Designing a nanobody against a GGDEF domain-containing protein

How can one binder suit a surface where charged side chains, aromatic rings and small hydrophobic groups lie side by side across helices and loops? This site on a GGDEF domain-containing protein poses that problem: covering nonpolar groups is generally favorable, but burying a charge without a partner is costly.

The target sequence: MSEYRPISQLPWQVTEDEFLEEARGVGPGGACCAFVIDVSIPQSARSGYAALVIAYARADEPVCIQPDGSAILLVRDGGADAGRVVARRILDQMRRLALDQTLHAAVVPIAADPATAMSDARAAAEAAAPGTIPGSGPSPG

The starting nanobody (VHH): QVQLVESGGGLVQVGGSLRLSCVVSGSISSINDIGWYRQAPGKRREMVADIFFFGFRDYAGSVKGRFTISRDNAKKTSYLQMNNVKPEDTGVYYCRLSARRAYWGQGTQVTVSS

Here is the predicted structure of the unmutated complex.
């Protein structure tokens, strides 16, 4: 599981420590987008999902790849609403490759603790139906 | 430092064509994305087209099949070819460059008249 290595050395692929530092600097105006790979996907294929999320992210959207190949993406401005727009864009690209039904996504705003936002986004994505984004309706405020 | 300058905007008749250009100057990583956004009066700025570092392109549904984004890396220039324009295409068009941070141009006005 932890042997997963993203193939990209792109500037927006960051370590967890780098992600957290950038999220701290962004503050409550940012959001975390989680993209969790479905449990049915074998380990050998997970690096492909990670590479695609990295490729579909903008250069100003840092991406942290977790040990199982799942991705956390930082949206710097516009809160959870902007995060859902970004998540929808990435899921739409995955749909064109017929991969959206094995990818779970969720968006949480950054609050006082970016590490909590990261773990909450991942937990929400794990609970979400694949190919959907929970809370696509009005923001709870 | 980094500066984006849009040009090519103006008045165009419904069904006509227009080509926007965005010239990037200054010191910026060659690993970047570039895109076009637009804003009509009283509306939020919306994505129109993106061209990503890896070369794939994404379009808003309202412009797909009519607009084409391209780039010339040697000239540090992005283009938005607008064909078969509609009144709803009226607005200020902004170039956006994404590297470690986002950079915006000042915008160029496009007005579609009947």
């Amino acid at each position: 599981m932890s042997e997963y290595r993203p193939i990209s050395q792109l500037p927006w692929q960051v370590t967890e420590d780098e992600f957290l530092e950038e999220a701290r600097g962004v503050g409550p105006g940012g959001a975390c987008c989680a993209f969790v790979i479905d449990v049915s996907i074998p380990q050998s294929a997970r690096s492909g999902y990670a590479a695609l999320v990295i490729a579909y992210a903008r250069a100003d959207e840092p991406v942290c790849i977790q040990p199982d190949g799942s991705a956390i993406l930082l949206v710097r401005d516009g809160g959870a609403d902007a995060g859902r727009v970004v998540a929808r864009r990435i899921l739409d690209q995955m749909r064109r490759l017929a991969l959206d039904q094995t990818l779970h996504a969720a968006v949480v705003p950054i609050a006082a603790d970016p590490a909590t936002a990261m773990s909450d986004a991942r937990a929400a994505a794990e609970a979400a139906a694949p190919g959907t984004i929970p809370g696509s309706g009005p923001s709870p405020g | 430092q980094v500066q984006l300058v849009e040009s090519g905007g103006g008045l165009v008749q419904v069904g006509g064509s227009l080509r926007l250009s965005c010239v990037v100057s200054g010191s910026i990583s060659s690993i970047n994305d570039i895109g076009w956004y637009r804003q009509a009066p009283g509306k939020r700025r919306e994505m129109v087209a993106d061209i990503f570092f890896f070369g794939f392109r994404d379009y808003a549904g309202s412009v797909k099949g009519r607009f084409t984004i391209s780039r010339d890396n040697a000239k540090k220039t992005s283009y938005l070819q607008m064909n078969n324009v509609k009144p709803e295409d009226t607005g200020v068009y902004y170039c956006r460059l994404s590297a470690r941070r986002a950079y915006w141009g000042q915008g160029t006005q496009v007005t579609v008249s009947s």

None of these binders has been made or assayed, and all structures and outcomes are computed. Residues are numbered sequentially along each chain, not by an antibody scheme, and CDR1, CDR2 and CDR3 are the binder's variable loops. Each variant is compared with the parent sequence, the best design so far. The starting nanobody cannot be placed on the target with confidence.

1. Q: Binder A99, in CDR3, has no reliable contacts to begin with. Does the binder attach better after A99T? A: Yes, it is predicted to attach better, and this becomes the parent sequence. T99 forms a backbone-to-backbone hydrogen bond with target D60. Alanine has the same backbone groups, so that bond alone does not explain the gain; threonine may favor a suitable loop shape.

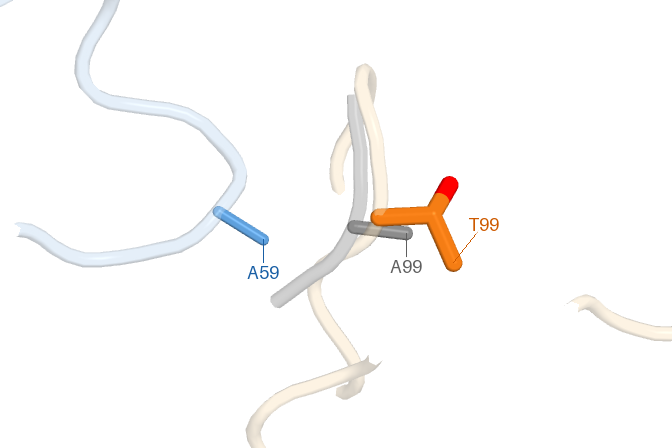
A99T is shown with target A59, with the old side chain gray, the new one orange and target residues blue, as in every close-up. Here and below, any dashes link polar atoms that lie close in one sampled model; a bond that most other predictions lack is treated as absent in the text.

2. Q: Binder F53, in CDR2, rests against target W12. How would F53W change the interaction? A: It would greatly weaken the predicted interaction. No dependable binding position emerges, and the parent sequence stays. The larger indole ring may be hard to accommodate with the rest of the binder as it stands.

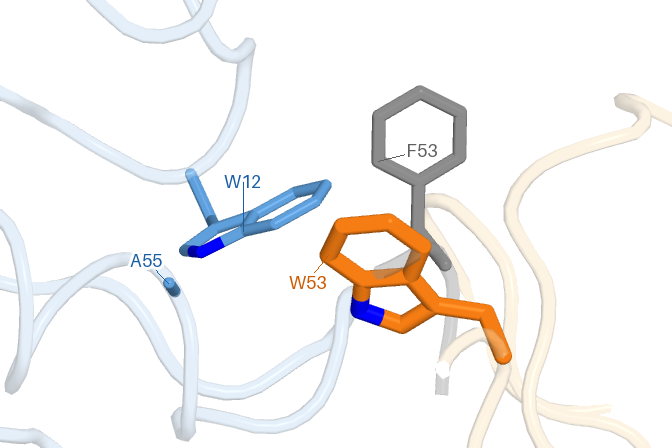
F53W is shown with target W12 and A55.

3. Q: Binder D58, in CDR2, lies against target R89. How does the D58K variant compare with the parent sequence in affinity? A: Its predicted affinity falls far short. Its placement becomes uncertain, plausibly because lysine brings a positive charge next to the positive arginine.

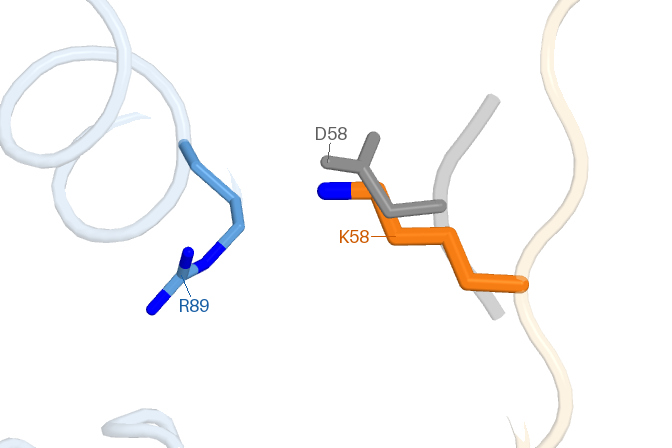
D58K is shown with target R89.

4. Q: Binder I31, in CDR1, sits against target P11 and W12. Is the I31S variant a weaker or stronger partner? A: Much weaker, the prediction suggests. It finds no settled position. Small, polar serine probably cannot replace the hydrophobic surface that isoleucine offers these rings.

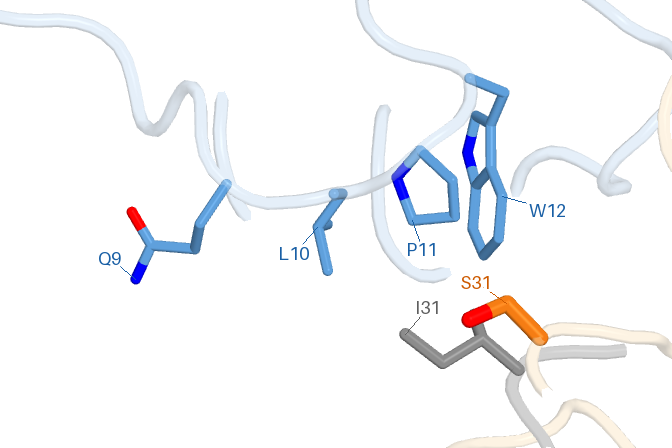
I31S is shown with target Q9, L10, P11 and W12.

5. Q: In the binder's CDR1, I31 touches target P11 and W12, while D33 leans on target R58 and hydrogen-bonds to the backbone of target A59. In CDR2, F53 meets target W12. Does I31H/D33T/F53P improve attachment? A: No, modelled attachment is far poorer. No reliable complex results. Lost nonpolar packing, a lost hydrogen bond or proline's backbone constraint could each contribute, and their effects cannot be separated.

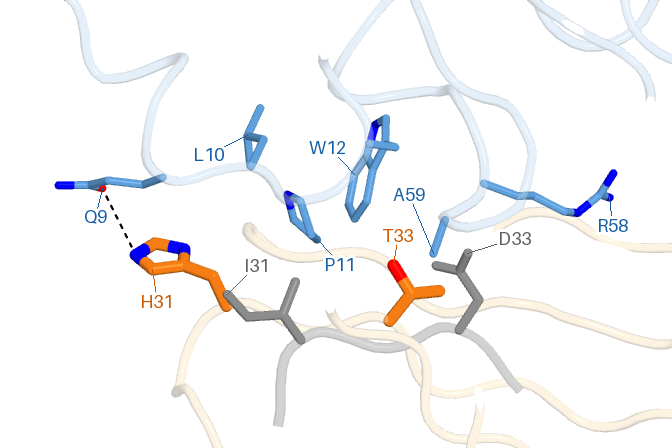
I31H and D33T are shown with target Q9, L10, P11, W12, R58 and A59.

6. Q: Binder D50, in CDR2, forms a salt bridge with target R58. What would D50Q do to the interaction? A: It is expected to weaken it sharply. The binder loses its defined placement. Glutamine can hydrogen-bond but is neutral, which suggests that the negative charge matters here.

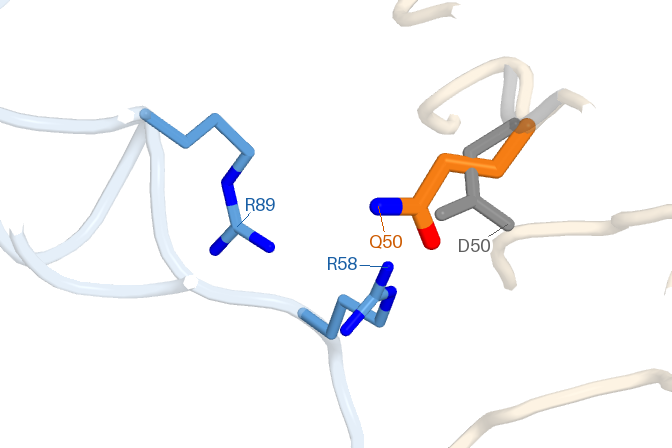
D50Q, laid onto the parent sequence's pose, is shown with target R58 and R89.

7. Q: Binder S29, in CDR1, has no lasting target contact, and F53, in CDR2, touches target W12. Binder R100, in CDR3, lies against target P11, hydrogen-bonds to its backbone and forms a salt bridge with target E22, while sitting near the like charge of target R76. How does S29P/F53W/R100K compare with the parent sequence? A: It far outperforms it in predicted affinity, and all three mutations are carried forward. P29 still makes no steady contact, W53 covers target L10 and W12, and K100 only grazes target A59, D60 and R76. Elsewhere, binder F54 moves from target L10 to Y56, and binder F56 gains target R89. Packing is lost between binder D33 and target R58, and between binder F52 and target A57. The interface seems to resettle. Since F53W alone fares badly, its effect apparently depends on its companions, and no single mutation can take the credit.

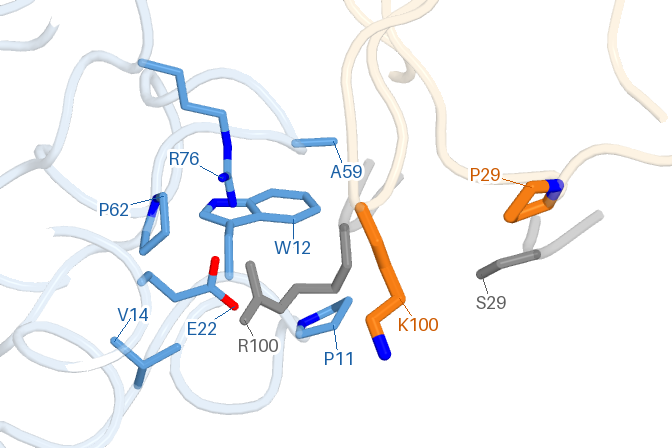
R100K and S29P are shown with target P11, W12, V14, E22, A59, P62 and R76.

8. Q: Binder D33, in CDR1, still hydrogen-bonds to the backbone of target A59. Does D33G make a weaker or stronger partner? A: A much weaker one, as modelled. The variant has no trustworthy placement. Glycine has no side chain to supply such a bond and may also loosen the loop.

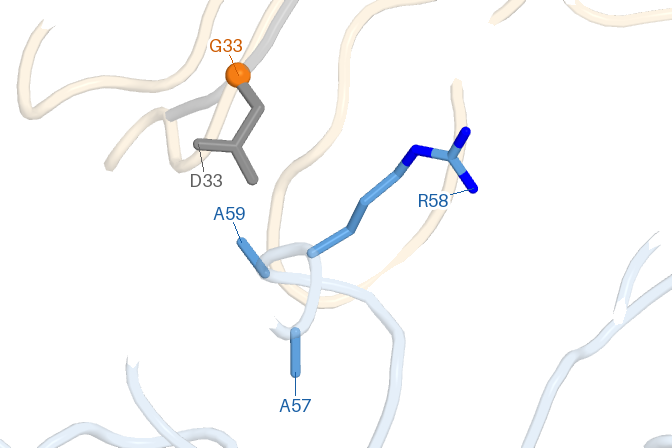
D33G, laid onto the parent sequence's pose, is shown with target A57, R58 and A59.

9. Q: Binder F52, in CDR2, nestles against target Y56, R58 and R89. Does the binder attach better after F52Y? A: No, it is predicted to attach far less well. Its new contacts cannot be assigned with confidence. Tyrosine adds only a hydroxyl, so this spot may lack either room or a hydrogen-bond partner for it.

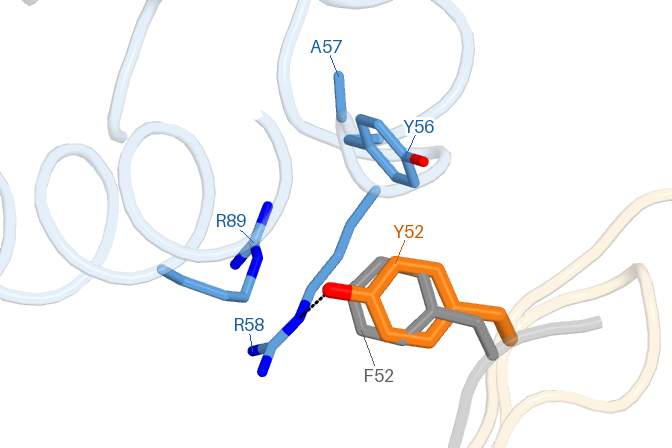
F52Y is shown with target Y56, A57, R58 and R89.

10. Q: Binder T99, in CDR3, pairs its backbone with that of target D60. How would T99Y alter the interaction? A: It would weaken the computed interaction severely. No clear binding arrangement remains. With threonine preferred to both alanine and tyrosine, a compact, branched side chain may best support this stretch of backbone.

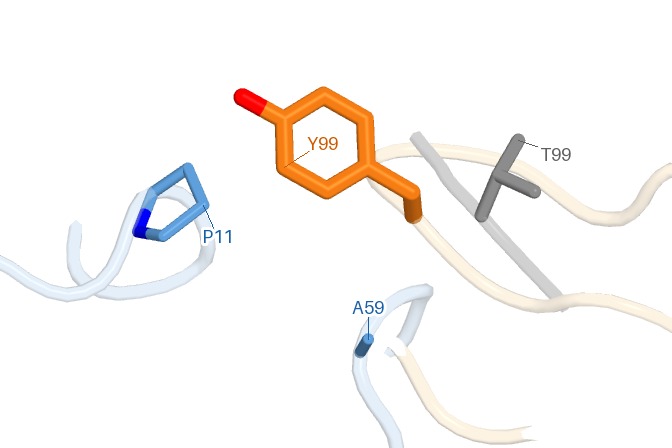
T99Y is shown with target P11 and A59.

11. Q: Binder R96, in CDR3, forms a salt bridge with target D60 and lies near the positive target R58. How does R96Q measure up to the parent sequence? A: It falls far below it in expected affinity. The binder's position is left unresolved. Losing the salt bridge probably costs more than relieving the repulsion saves.

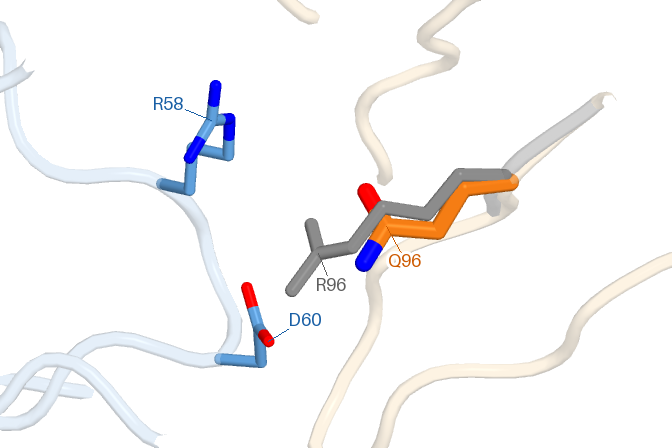
R96Q, laid onto the parent sequence's pose, is shown with target R58 and D60.

12. Q: Binder S98, in CDR3, hydrogen-bonds to the backbone of target A59 and D60 and to the D60 side chain. Is S98K a weaker or stronger partner? A: Far weaker, by prediction. No convincing complex forms. Lysine could in principle pair with the aspartate, but it is probably too long to fit where serine makes its short-range bonds.

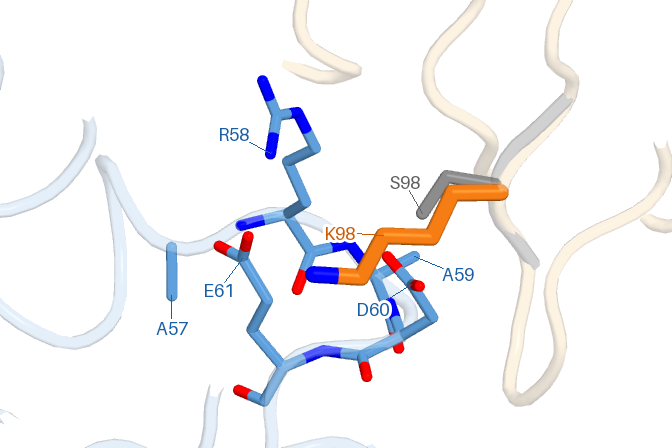
S98K, laid onto the parent sequence's pose, is shown with target A57, R58, A59, D60 and E61.

13. Q: Binder F56, in CDR2, presses against target Y56, R89 and Q93. Is attachment better with F56Y? A: No, computed attachment is much worse. The variant cannot be placed reliably. As at binder position 52, the added hydroxyl may crowd its neighbors or lose its water without gaining a partner.

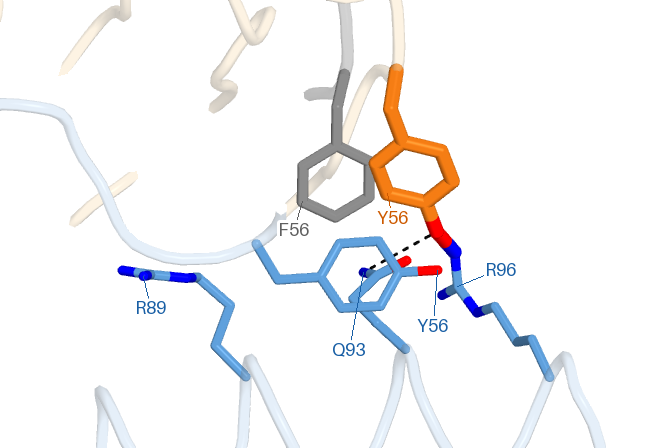
F56Y is shown with the target's Y56, R89, Q93 and R96.

14. Q: Binder D33 (CDR1) bonds to the backbone of target A59, binder D58 (CDR2) rests on target R89, and binder A102 (CDR3) just brushes target D60. How would D33V/D58Y/A102N change the interaction? A: It would weaken the modelled interaction greatly. There is no dependable structure to inspect. Losing the D33 hydrogen bond would fit the D33G result, but this variant does not isolate any of its mutations.

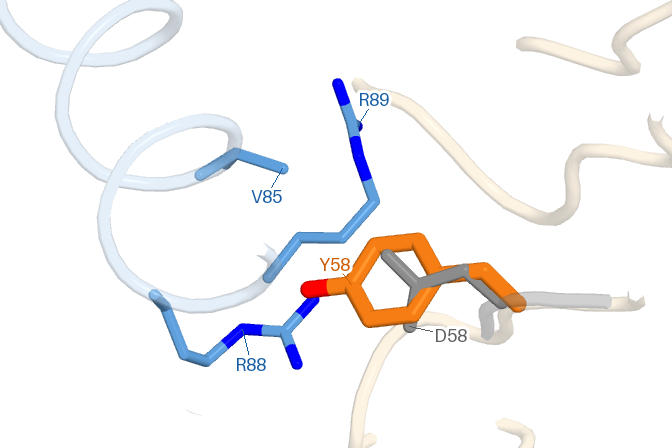
D58Y, with the variant laid onto the parent sequence's pose, is shown with target V85, R88 and R89.

15. Q: Binder F52, in CDR2, holds its ring against target Y56, R58 and R89. How does F52L compare with the parent sequence? A: Its predicted affinity is far lower. Its position on the target becomes doubtful. Leucine is hydrophobic but lacks a flat face to lay against tyrosine and arginine. Together with F52Y, this suggests a preference for phenylalanine's particular shape.

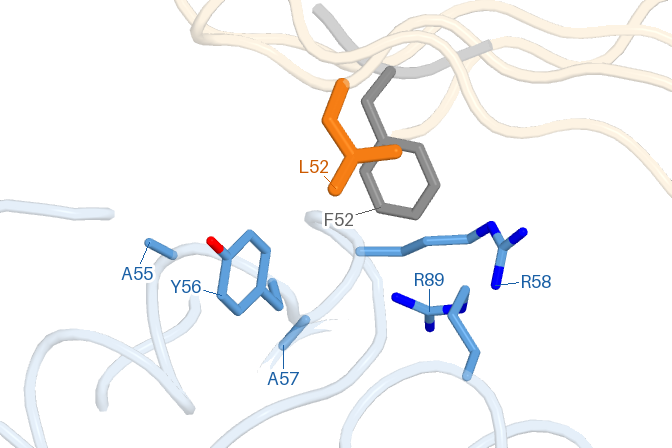
F52L is shown with target A55, Y56, A57, R58 and R89.

16. Q: Binder D58, in CDR2, contacts target R89. Is the D58W variant a weaker or stronger partner? A: Stronger, the prediction suggests, and the mutation is kept. W58 lies against target V85 as well as R89, and binder framework residue M47 gains contact with V85. The broad indole probably extends the nonpolar contact along this helix. A negative charge thus seems unnecessary here, although D58K suggests that a positive one is unwelcome.

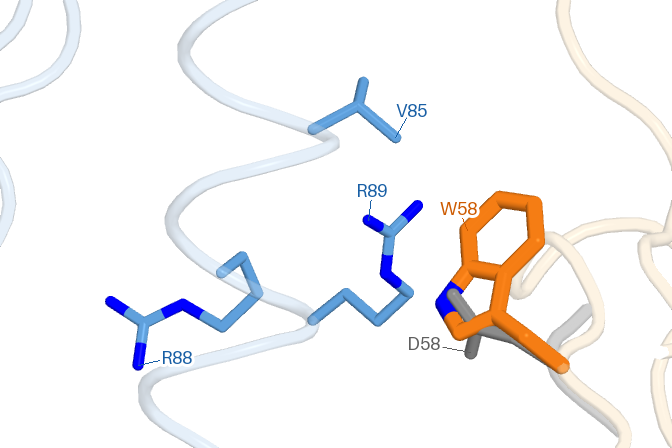
D58W is shown with target V85, R88 and R89.

The best design overall carries S29P/F53W/D58W/A99T/R100K. It is predicted to bind far better than the starting nanobody, and its interface is modelled with confidence.

Its sequence: QVQLVESGGGLVQVGGSLRLSCVVSGSIPSINDIGWYRQAPGKRREMVADIFWFGFRWYAGSVKGRFTISRDNAKKTSYLQMNNVKPEDTGVYYCRLSTKRAYWGQGTQVTVSS

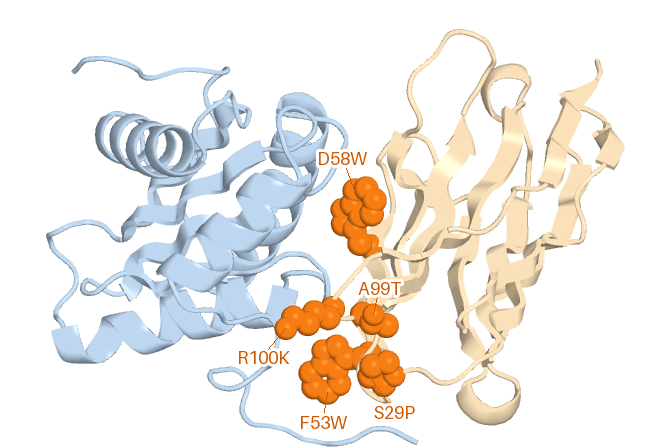
The whole final complex is shown with the target pale blue, the binder pale orange and the side chains that differ from the start as orange spheres.

What does this target want from a binder? The predictions favor a largely aromatic CDR2. Binder F52, F54 and F56 gather around target Y56, and binder F52, F56 and W58 meet target R89. Binder W58 and M47 cover target V85, with M47 also reaching target V86. Target W12 takes hydrophobic partners in binder I31 and W53, though tryptophan at 53 is favored only in the variant that also brings S29P/R100K.

For the target loop from R58 to D60, the predictions favor closely matched polar groups. Target R58 takes a salt bridge from binder D50 and a hydrogen bond from binder framework residue Y37, while target D60 pairs with binder R96. Compact binder residues D33, S98 and T99 hydrogen-bond to that loop's backbone.

On the binder, the predictions argue against neutralizing D50 or R96, stripping the side chain from D33, replacing I31 with serine, adding a hydroxyl to F52 or F56, trading the F52 ring for leucine, putting long or bulky residues at 98 or 99, and placing a positive charge at 58.